# Nanobody variants against a Streptococcus toxin

The target is the toxin to DNA-damage-inducible protein J from Streptococcus.

Target sequence: MESKIYEIRYSSQVAQTLLEIRDYIFEISKSENIADKNIEKIIKGIEVLKLFPEAGFNADKKFGKKIDEKRSIRGITLKKNYIALYDIDDKNFVVNIRYLLATKSDYMKLFK

Starting nanobody, numbered sequentially along the chain: QVQLVETGGGLVQPGGSLRLSCTASGFTFSSYFMNWVRQAPGKGLEWLSGIDHDGDVTYYADSVKGRFTISRDNAKNTLYLQMNSLQPDDTAVYFCARFDLTSSSPAKEYWGQGTQVTVSS

The predicted pose of the binder on its target:
Amino acid sequence: MESKIYEIRYSSQVAQTLLEIRDYIFEISKSENIADKNIEKIIKGIEVLKLFPEAGFNADKKFGKKIDEKRSIRGITLKKNYIALYDIDDKNFVVNIRYLLATKSDYMKLFK
Amino acid sequence: QVQLVETGGGLVQPGGSLRLSCTASGFTFSSYFMNWVRQAPGKGLEWLSGIDHDGDVTYYADSVKGRFTISRDNAKNTLYLQMNSLQPDDTAVYFCARFDLTSSSPAKEYWGQGTQVTVSS
């Protein structure tokens, strides 16, 4: 089988969110090892998109509105508690991770 | 040498169930994230589900969430996919796969031979 490998790019917002998640898990567990392993599981879930950028759901359809004017937004659920929202740049073989959201948050307010 | 062998495919009627197994050898199975992927006739590859090395976290494509359940038995080096409420659109060859994804090199992909699932009356 031939496959195209997409580059994963994280927005600065998502990079910051990953740090905040790591810090939160550390504060609860008091363990750097537990915090690091949780972040690794989130990243491993995102890395499936390197081979299968279409693995996620259509977030525009699921949320009932166009999240971005220029590109269709897809989502992938991670570690039960998080959703990564991303777009696919097929021209350059890039997956842009635009948002990383907690499933319990009121994240729909971000898309007005 | 990495080997993945899928079994459990077959012919089933709509609404039926099947359980696929994937037996792994040639690597430390309990150290790797594992995946199920399918390919319907005339279509591209569709990723379905993944499971972390210890089975703690599972992942599903929206198309199969609620109907399919991934699991693993690390003592038996076996990955499973329980498929319920099967429909004709689930007709495909089903693969288990290990992807060694790194930021700096082409992914190393290890695939089984696949097992055929056919859903029809």
């Amino acid at each position: 089988m031939e496959s195209k490998i997409y580059e994963i790019r994280y927005s600065s917002q998502v990079a910051q969110t990953l740090l905040e998640i790591r810090d939160y898990i550390f504060e609860i567990s008091k363990s750097e090892n537990i915090a690091d392993k949780n972040i690794e599981k989130i990243i491993k879930g995102i890395e499936v998109l390197k081979l299968f950028p279409e693995a996620g759901f259509n977030a525009d359809k699921k949320f009932g509105k166009k999240i971005d004017e220029k590109r269709s937004i897809r989502g992938i659920t991670l570690k039960k508690n998080y959703i990564a929202l991303y777009d696919i740049d097929d021209k350059n073989f890039v997956v842009n991770i635009r948002y990383l959201l907690a499933t319990k948050s009121d994240y729909m307010k971000l898309f007005k | 040498q990495v080997q993945l062998v899928e079994t459990g495919g077959g012919l089933v009627q709509p609404g039926g169930s099947l359980r696929l197994s994937c037996t792994a050898s040639g690597f430390t199975f309990s150290s790797y994230f594992m995946n199920w992927v399918r390919q319907a006739p005339g279509k591209g590859l569709e990723w379905l589900s993944g499971i972390d090395h210890d089975g703690d976290v599972t992942y599903y494509a929206d198309s199969v969430k609620g109907r399919f359940t991934i699991s693993r038995d690390n003592a038996k080096n076996t990955l499973y996919l329980q498929m319920n409420s099967l429909q004709p659109d689930d007709t495909a060859v089903y693969f288990c796969a290990r992807f060694d994804l790194t930021s700096s090199s082409p992914a190393k992909e290890y695939w089984g031979q696949g097992t055929q699932v056919t859903v029809s009356s």

All structures and binding outcomes here come from computation, not from experimental measurement.

Trial 1. With glutamine in place of Thr102 in the binder's CDR3, predicted affinity stays about level with the baseline, the best design so far. Threonine only grazes target Lys50, and glutamine finds no steady partner, which suggests that this side chain contributes little. Binder Tyr59 gains a contact with target Ile76, but the starting design remains the baseline.

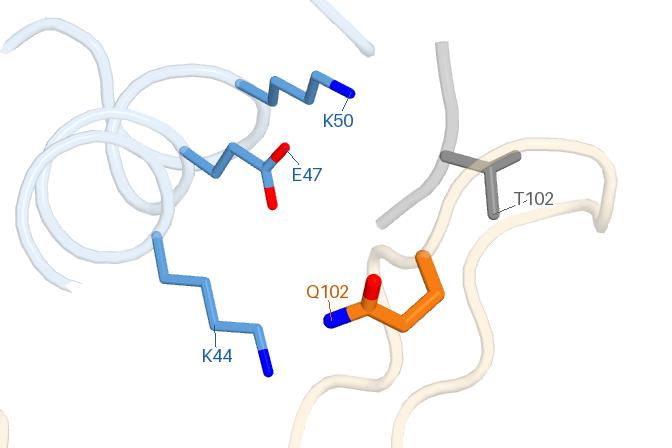
Glutamine in place of Thr102 near target Lys44, Glu47 and Lys50, with the old side chain gray, the new one orange and target residues blue. Only one of the repeated predictions is pictured each time, with dashes for its possible hydrogen bonds; the text counts only contacts that most of the models share.

Trial 2. The variant with asparagine in place of Leu101 in CDR3 is predicted to bind worse. Leucine lies against target Glu47, Lys50 and Leu51, whose side chains all offer hydrocarbon surface. A polar amide plausibly suits that surface less well, although the variant cannot be placed reliably on the target. Leu101 stays.

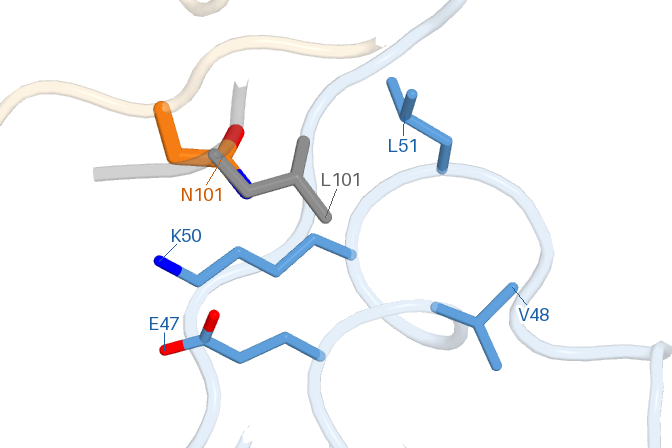
Asparagine in place of Leu101, with target Glu47, Val48, Lys50 and Leu51.

Trial 3. This mutant carries aspartate in place of Val57 in CDR2 and histidine in place of Leu101; predicted binding is diminished. Val57 rests against target Lys41 and Lys79, so both edits replace a nonpolar contact residue with a more polar one. Without a dependable bound structure, the cause remains unclear. Neither edit is kept.

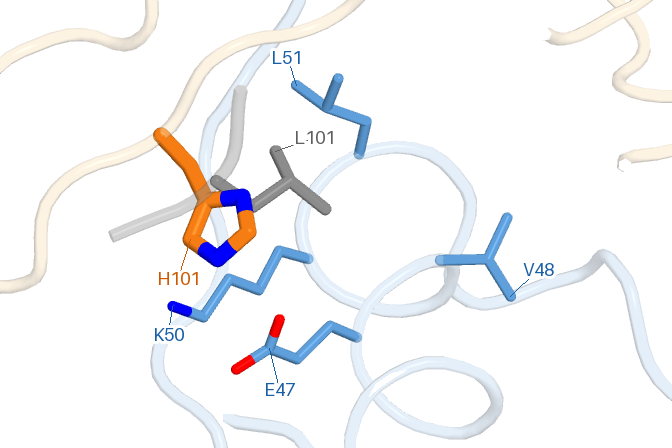
Histidine in place of Leu101, with target Glu47, Val48, Lys50 and Leu51.

Trial 4. With aspartate in place of Phe33 in CDR1 and alanine in place of Val57, the target is expected to be engaged better than by the baseline. Phe33 has no stable contact, whereas Asp33 forms a salt bridge with target Lys44. The smaller Ala57 keeps target Lys41 but loses Lys79, and binder Leu101 gains a backbone hydrogen bond to target Lys50. The new charge pair is a plausible cause, though the edits are not tested separately. Both enter the baseline.

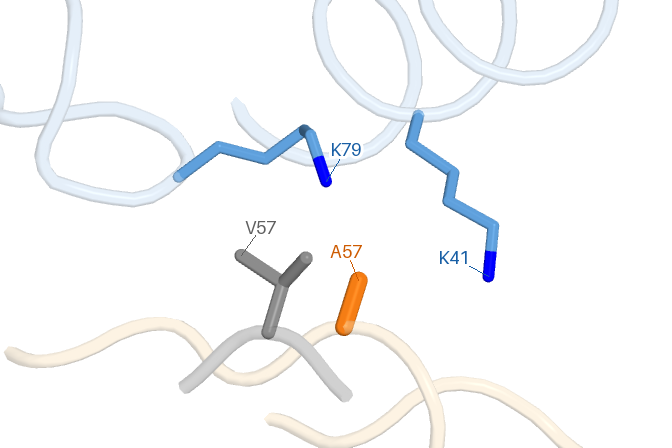
Alanine in place of Val57, with target Lys41 and Lys79.

Trial 5. Glutamine in place of Glu109 in CDR3 is assessed here, and modelled binding is weaker than that of the baseline. Glutamate hydrogen-bonds to target Ser3 and touches Leu51. A neutral amide of similar size may accept that bond less well than a carboxylate, but the variant's placement is too uncertain to confirm this. Glu109 stays.

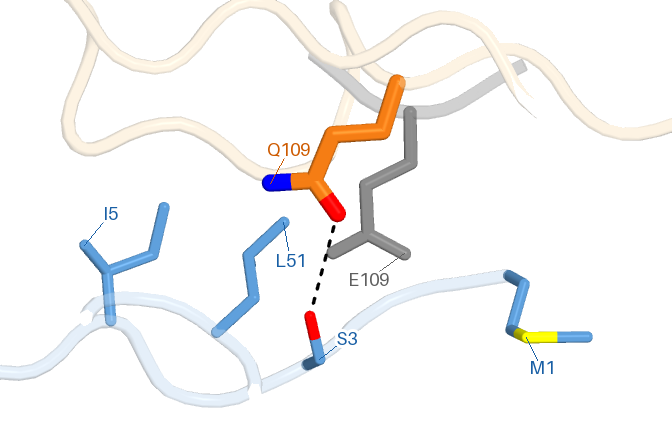
Glutamine in place of Glu109, with target Met1, Ser3, Ile5 and Leu51.

Trial 6. For valine in place of Ala57 and isoleucine in place of Phe99 in CDR3, predicted affinity falls. Ala57 touches target Lys41, while Phe99 covers the hydrophobic target pair Leu51 and Phe52. Isoleucine branches close to the backbone and may fit that patch awkwardly, but no trustworthy complex emerges, and valine may share the cost. Both edits are dropped.

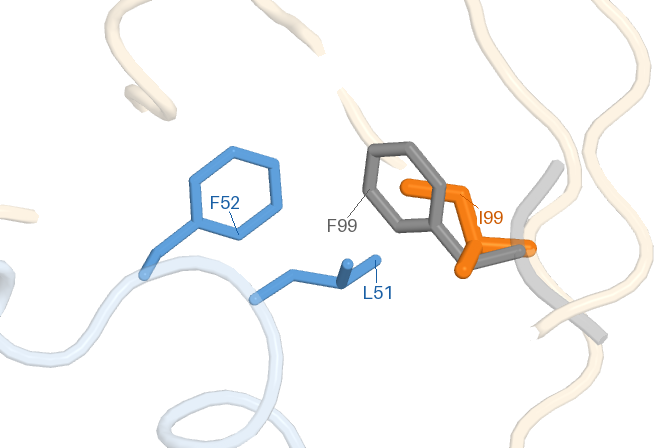
Isoleucine in place of Phe99, with target Leu51 and Phe52.

Trial 7. The variant with leucine in place of Phe99 and proline in place of Ala107, both in CDR3, is predicted to bind better. Leu99 keeps target Leu51 and gives up Phe52, while Pro107 meets target Ile5 as alanine does. These contacts do not explain the gain; proline may help by stiffening the loop, but either edit could be responsible. Both are carried forward.

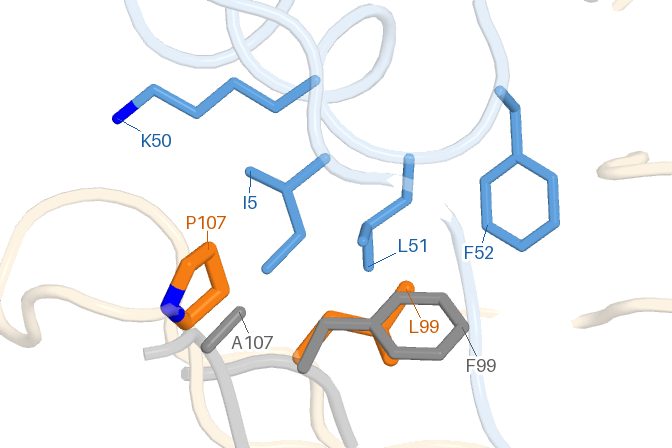
Leucine in place of Phe99 and proline in place of Ala107, with target Ile5, Lys50, Leu51 and Phe52.

Trial 8. This mutant has tryptophan in place of His53 in CDR2 and valine in place of Leu99; computed binding is greatly diminished. His53 only brushes target Lys44, and Leu99 sits against target Leu51. Tryptophan may be too bulky or valine too short, though the variant's binding mode is unresolved. The baseline stands.

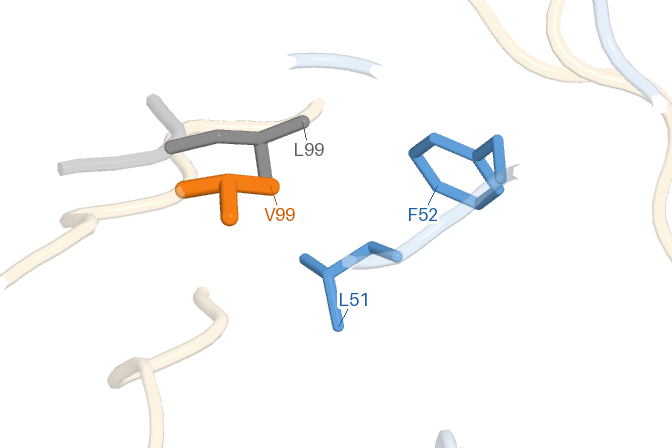
Valine in place of Leu99, with target Leu51 and Phe52.

Trial 9. With glutamine in place of Asp56 and aspartate in place of Tyr59, both in CDR2, predicted engagement of the target is far worse. Asp56 forms a salt bridge with target Lys41, while Tyr59 hydrogen-bonds to that lysine's backbone and lies over target Gly45. The variant has no reliable docked arrangement, but losing both holds on Lys41 could account for the drop. Neither edit is kept.

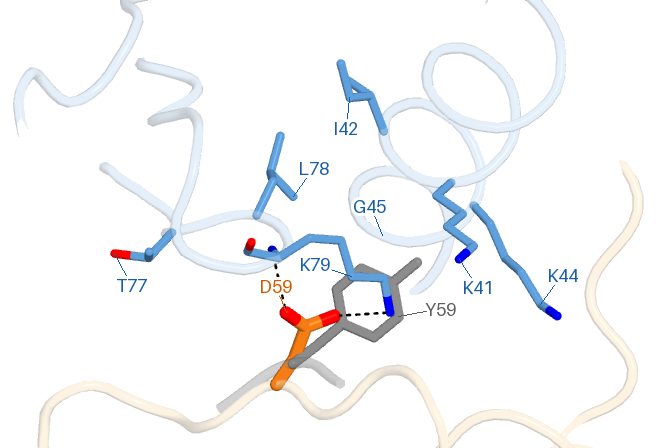
Aspartate in place of Tyr59, with target Lys41, Lys44, Gly45, Thr77 and Lys79.

Trial 10. Serine in place of Asp33 and lysine in place of Asp56 are assessed together, and modelled binding is far weaker. Ser33 trades the salt bridge with target Lys44 for a hydrogen bond. Lys56 loses the bridge to target Lys41 and scarcely touches it. Removing two charge pairs and adding a positive charge beside these lysines is the likely cost. Both aspartates stay.

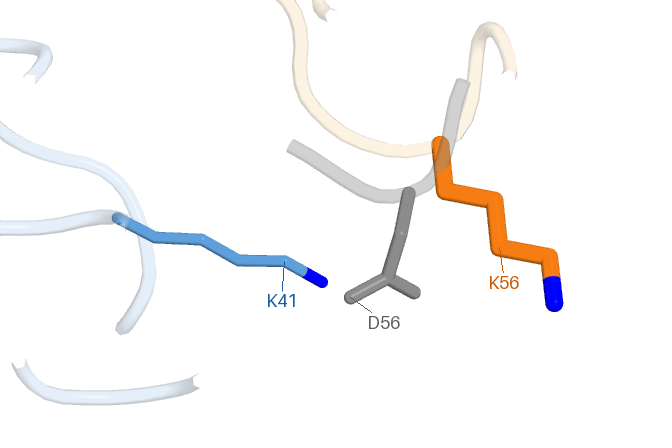
Lysine in place of Asp56, with target Lys41.

Trial 11. For tyrosine in place of both Ala57 and Leu101, predicted affinity falls. Tyr57 keeps target Lys41, reaches Lys79 and hydrogen-bonds to its backbone. Tyr101 lies against target Glu47, Lys50 and Leu51 but lacks the backbone hydrogen bond to Lys50. Around target Lys44, binder Asp52 gains a salt bridge while Asp33 loses packing. The added contacts apparently do not offset the losses or the extra bulk, and the baseline is unchanged.

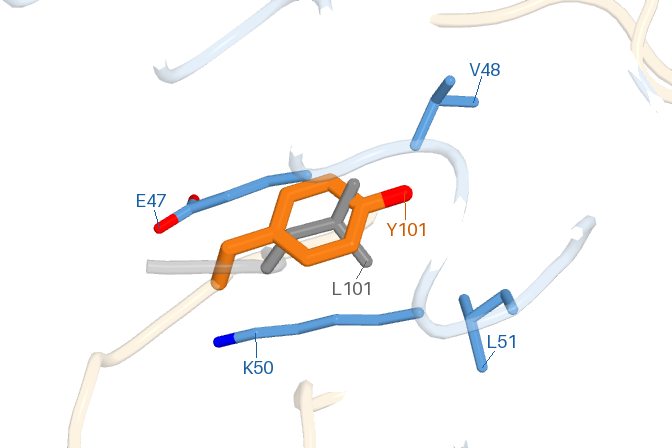
Tyrosine in place of Leu101, with target Glu47, Val48, Lys50 and Leu51.

Trial 12. The variant with isoleucine in place of Leu101 is predicted to bind far worse. Isoleucine still meets target Glu47 and Leu51, but the backbone hydrogen bond to target Lys50 passes to binder Thr102, and binder Ala57 loses target Lys41. The different branching may shift the loop, although these modest changes do not fully explain so large a loss. Leu101 stays.

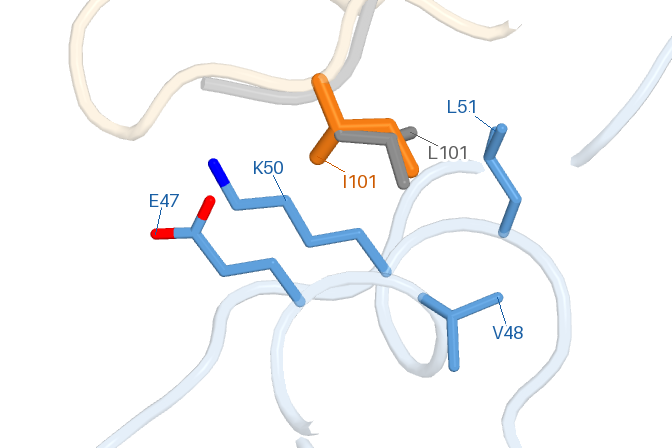
Isoleucine in place of Leu101, with target Glu47, Val48, Lys50 and Leu51.

Trial 13. This mutant carries valine in place of Pro107; predicted binding is essentially preserved. Valine keeps the contact with target Ile5 and adds Leu51, while binder Trp111 picks up target Phe52. A compact nonpolar side chain therefore seems sufficient here, with no special need for the proline ring. With no clear gain, Pro107 remains in the baseline.

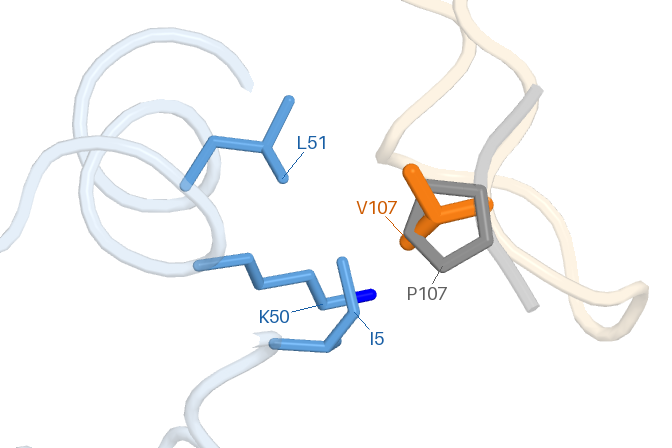
Valine in place of Pro107, with target Ile5, Lys50 and Leu51.

Trial 14. With glutamine in place of Tyr59, the target is expected to be engaged better than by the baseline. Tyrosine's hydrogen bond to the backbone of target Lys41 gives way to bonds with the backbone of Gly45 and Thr77, and glutamine nestles against Gly45 and Lys79. Its flexible amide, both donor and acceptor, seems well suited to bridging these target segments. Binder Asp56 also gains a salt bridge with target Lys80, while binder Ala57 loses target Lys41. Gln59 joins the baseline.

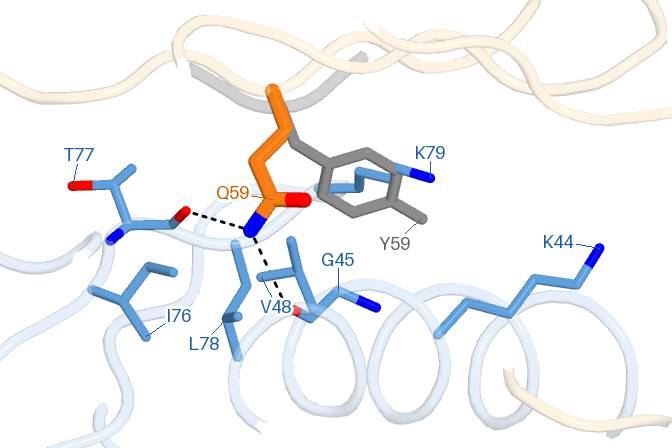
Glutamine in place of Tyr59, with target Gly45, Val48, Thr77, Leu78 and Lys79.

Trial 15. Tyrosine in place of Gln59 and glutamine in place of Glu109 are assessed together, and computed binding is weaker. Tyr59 returns to the backbone of target Lys41, giving up the bonds to Gly45 and Thr77, and binder Asp56 loses target Lys80. Gln109 still touches target Leu51 but no longer bonds to Ser3. Trials 5 and 14 suggest that both edits contribute, and neither is kept.

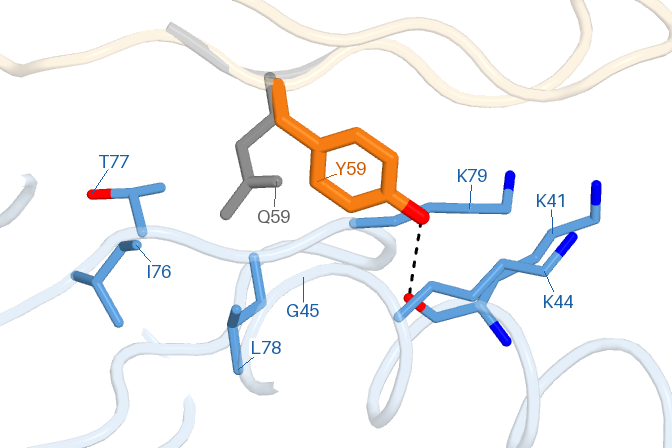
Tyrosine in place of Gln59, with target Lys41, Gly45, Ile76, Thr77 and Lys79.

Trial 16. For glutamine in place of Asp56 and histidine in place of Leu101, predicted affinity falls steeply. Neutral glutamine cannot reproduce the salt bridges to target Lys41 and Lys80, and histidine may fit poorly where leucine meets target Glu47 and Leu51. Both explanations are tentative because the variant's position on the target is uncertain. The baseline stands.

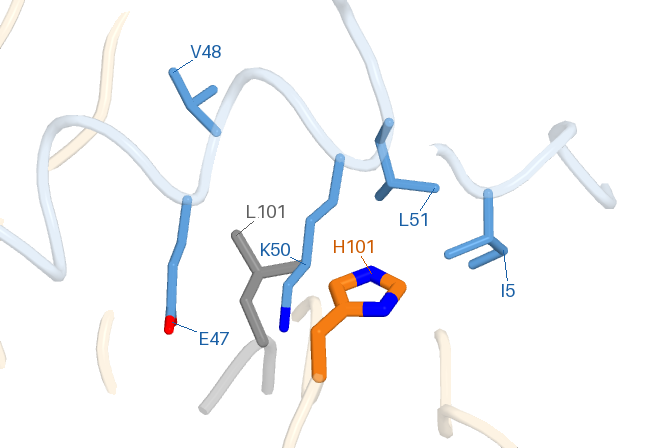
Histidine in place of Leu101, with target Ile5, Glu47, Val48, Lys50 and Leu51.

Trial 17. The variant with tyrosine in place of Asp33 and arginine in place of Leu101 is predicted to bind far worse. Tyrosine removes the charge that pairs with target Lys44, and arginine would bring a positive charge close to target Lys50. Either could be costly, but there is no credible bound model to check. Both edits are dropped.

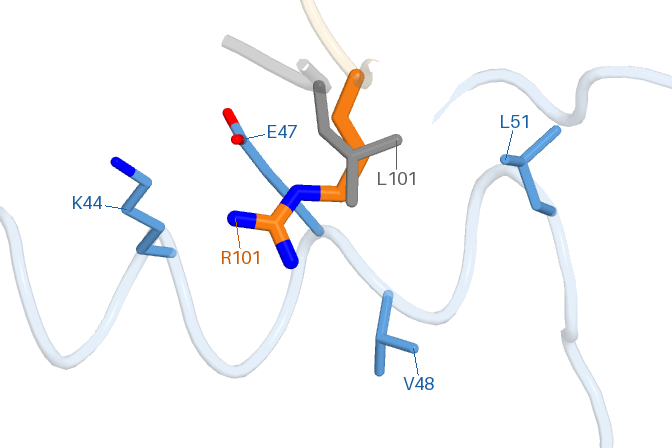
Arginine in place of Leu101, with target Lys44, Glu47, Val48 and Leu51.

Trial 18. This mutant has methionine in place of Pro107; modelled binding is diminished. Methionine keeps target Ile5 and adds Leu51, as the tolerated valine does, so those contacts do not explain the result. Binder Thr102 loses its contact with target Glu47, hinting that the longer, more flexible side chain disturbs the loop. Pro107 stays.

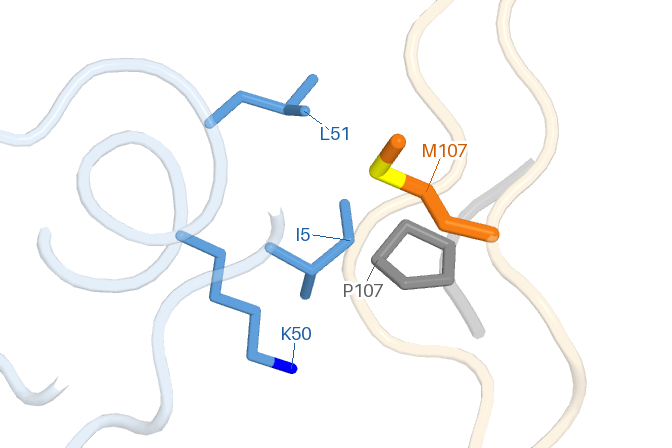
Methionine in place of Pro107, with target Ile5, Lys50 and Leu51.

Trial 19. With tyrosine in place of Gln59 and isoleucine in place of Pro106 in CDR3, predicted engagement is far worse. The hydrogen bonds to target Gly45 and Thr77 disappear again, along with the salt bridge to Lys80. Pro106 has no lasting target contact and Ile106 only skims target Ile5, yet binder Thr102 switches from target Glu47 to Lys50. The loss exceeds what trial 14 suggests for tyrosine alone, so Pro106 may help shape the loop. Neither edit is kept.

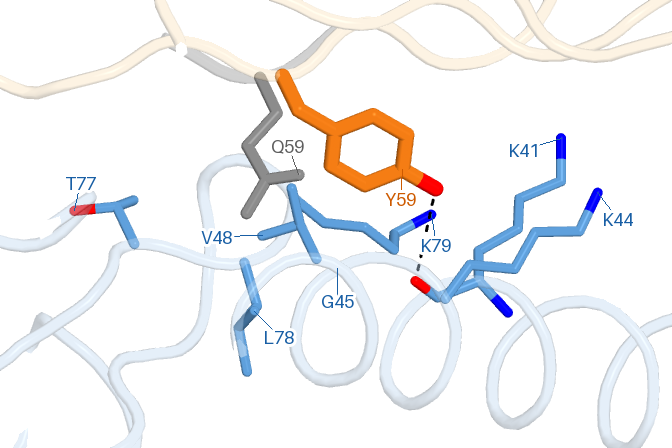
Tyrosine in place of Gln59, with target Lys41, Gly45, Val48, Thr77 and Lys79.

The best design overall comes from trial 14 and differs from the start at Asp33, Ala57, Gln59, Leu99 and Pro107. It is predicted to bind far better than the starting nanobody, and its interface is modelled with confidence.

Final sequence: QVQLVETGGGLVQPGGSLRLSCTASGFTFSSYDMNWVRQAPGKGLEWLSGIDHDGDATQYADSVKGRFTISRDNAKNTLYLQMNSLQPDDTAVYFCARLDLTSSSPPKEYWGQGTQVTVSS

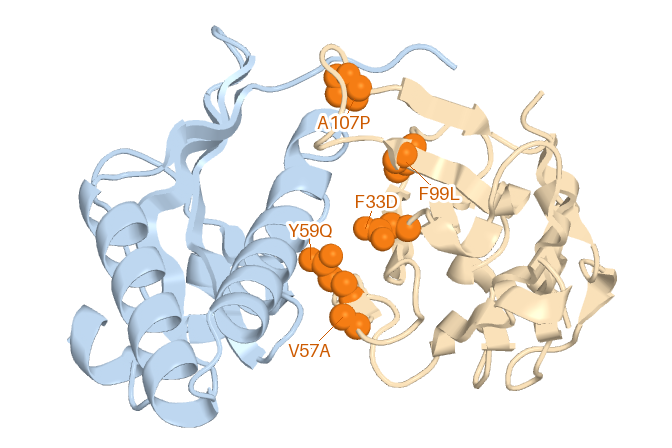
The final complex, with the target pale blue, the binder pale orange and side chains that differ from the start as orange spheres.

Against this target, the predictions favor acidic side chains in CDR1 and CDR2 facing a cluster of lysines. Binder Asp33 pairs with target Lys44, Asp52 with Lys41 and Lys79, and Asp56 with Lys41 and Lys80. They also favor glutamine at binder position 59, bonding to the target backbone at Gly45 and Thr77, and glutamate at 109, bonding to target Ser3.

Around target Leu51 and Ile5, shape appears to matter as well as hydrophobicity. The favored binder has leucine at 101 and a compact proline or valine at 107; Leu99 and Ala57 are supported only as parts of paired edits. The framework, untested here, completes the interface: binder Val37, Leu45, Trp47, Phe95 and Trp111 cover target Met1, Val48, Phe52 and Ala55, and binder Asp62 pairs with target Lys62.

The predictions disfavor replacing binder Leu101, even with isoleucine, neutralizing Glu109, or placing a long methionine at 107. Paired edits also argue against removing the negative charge at 33 or 56, placing valine or isoleucine at 99, or replacing Pro106. Extra contacts alone do not reliably improve predicted binding.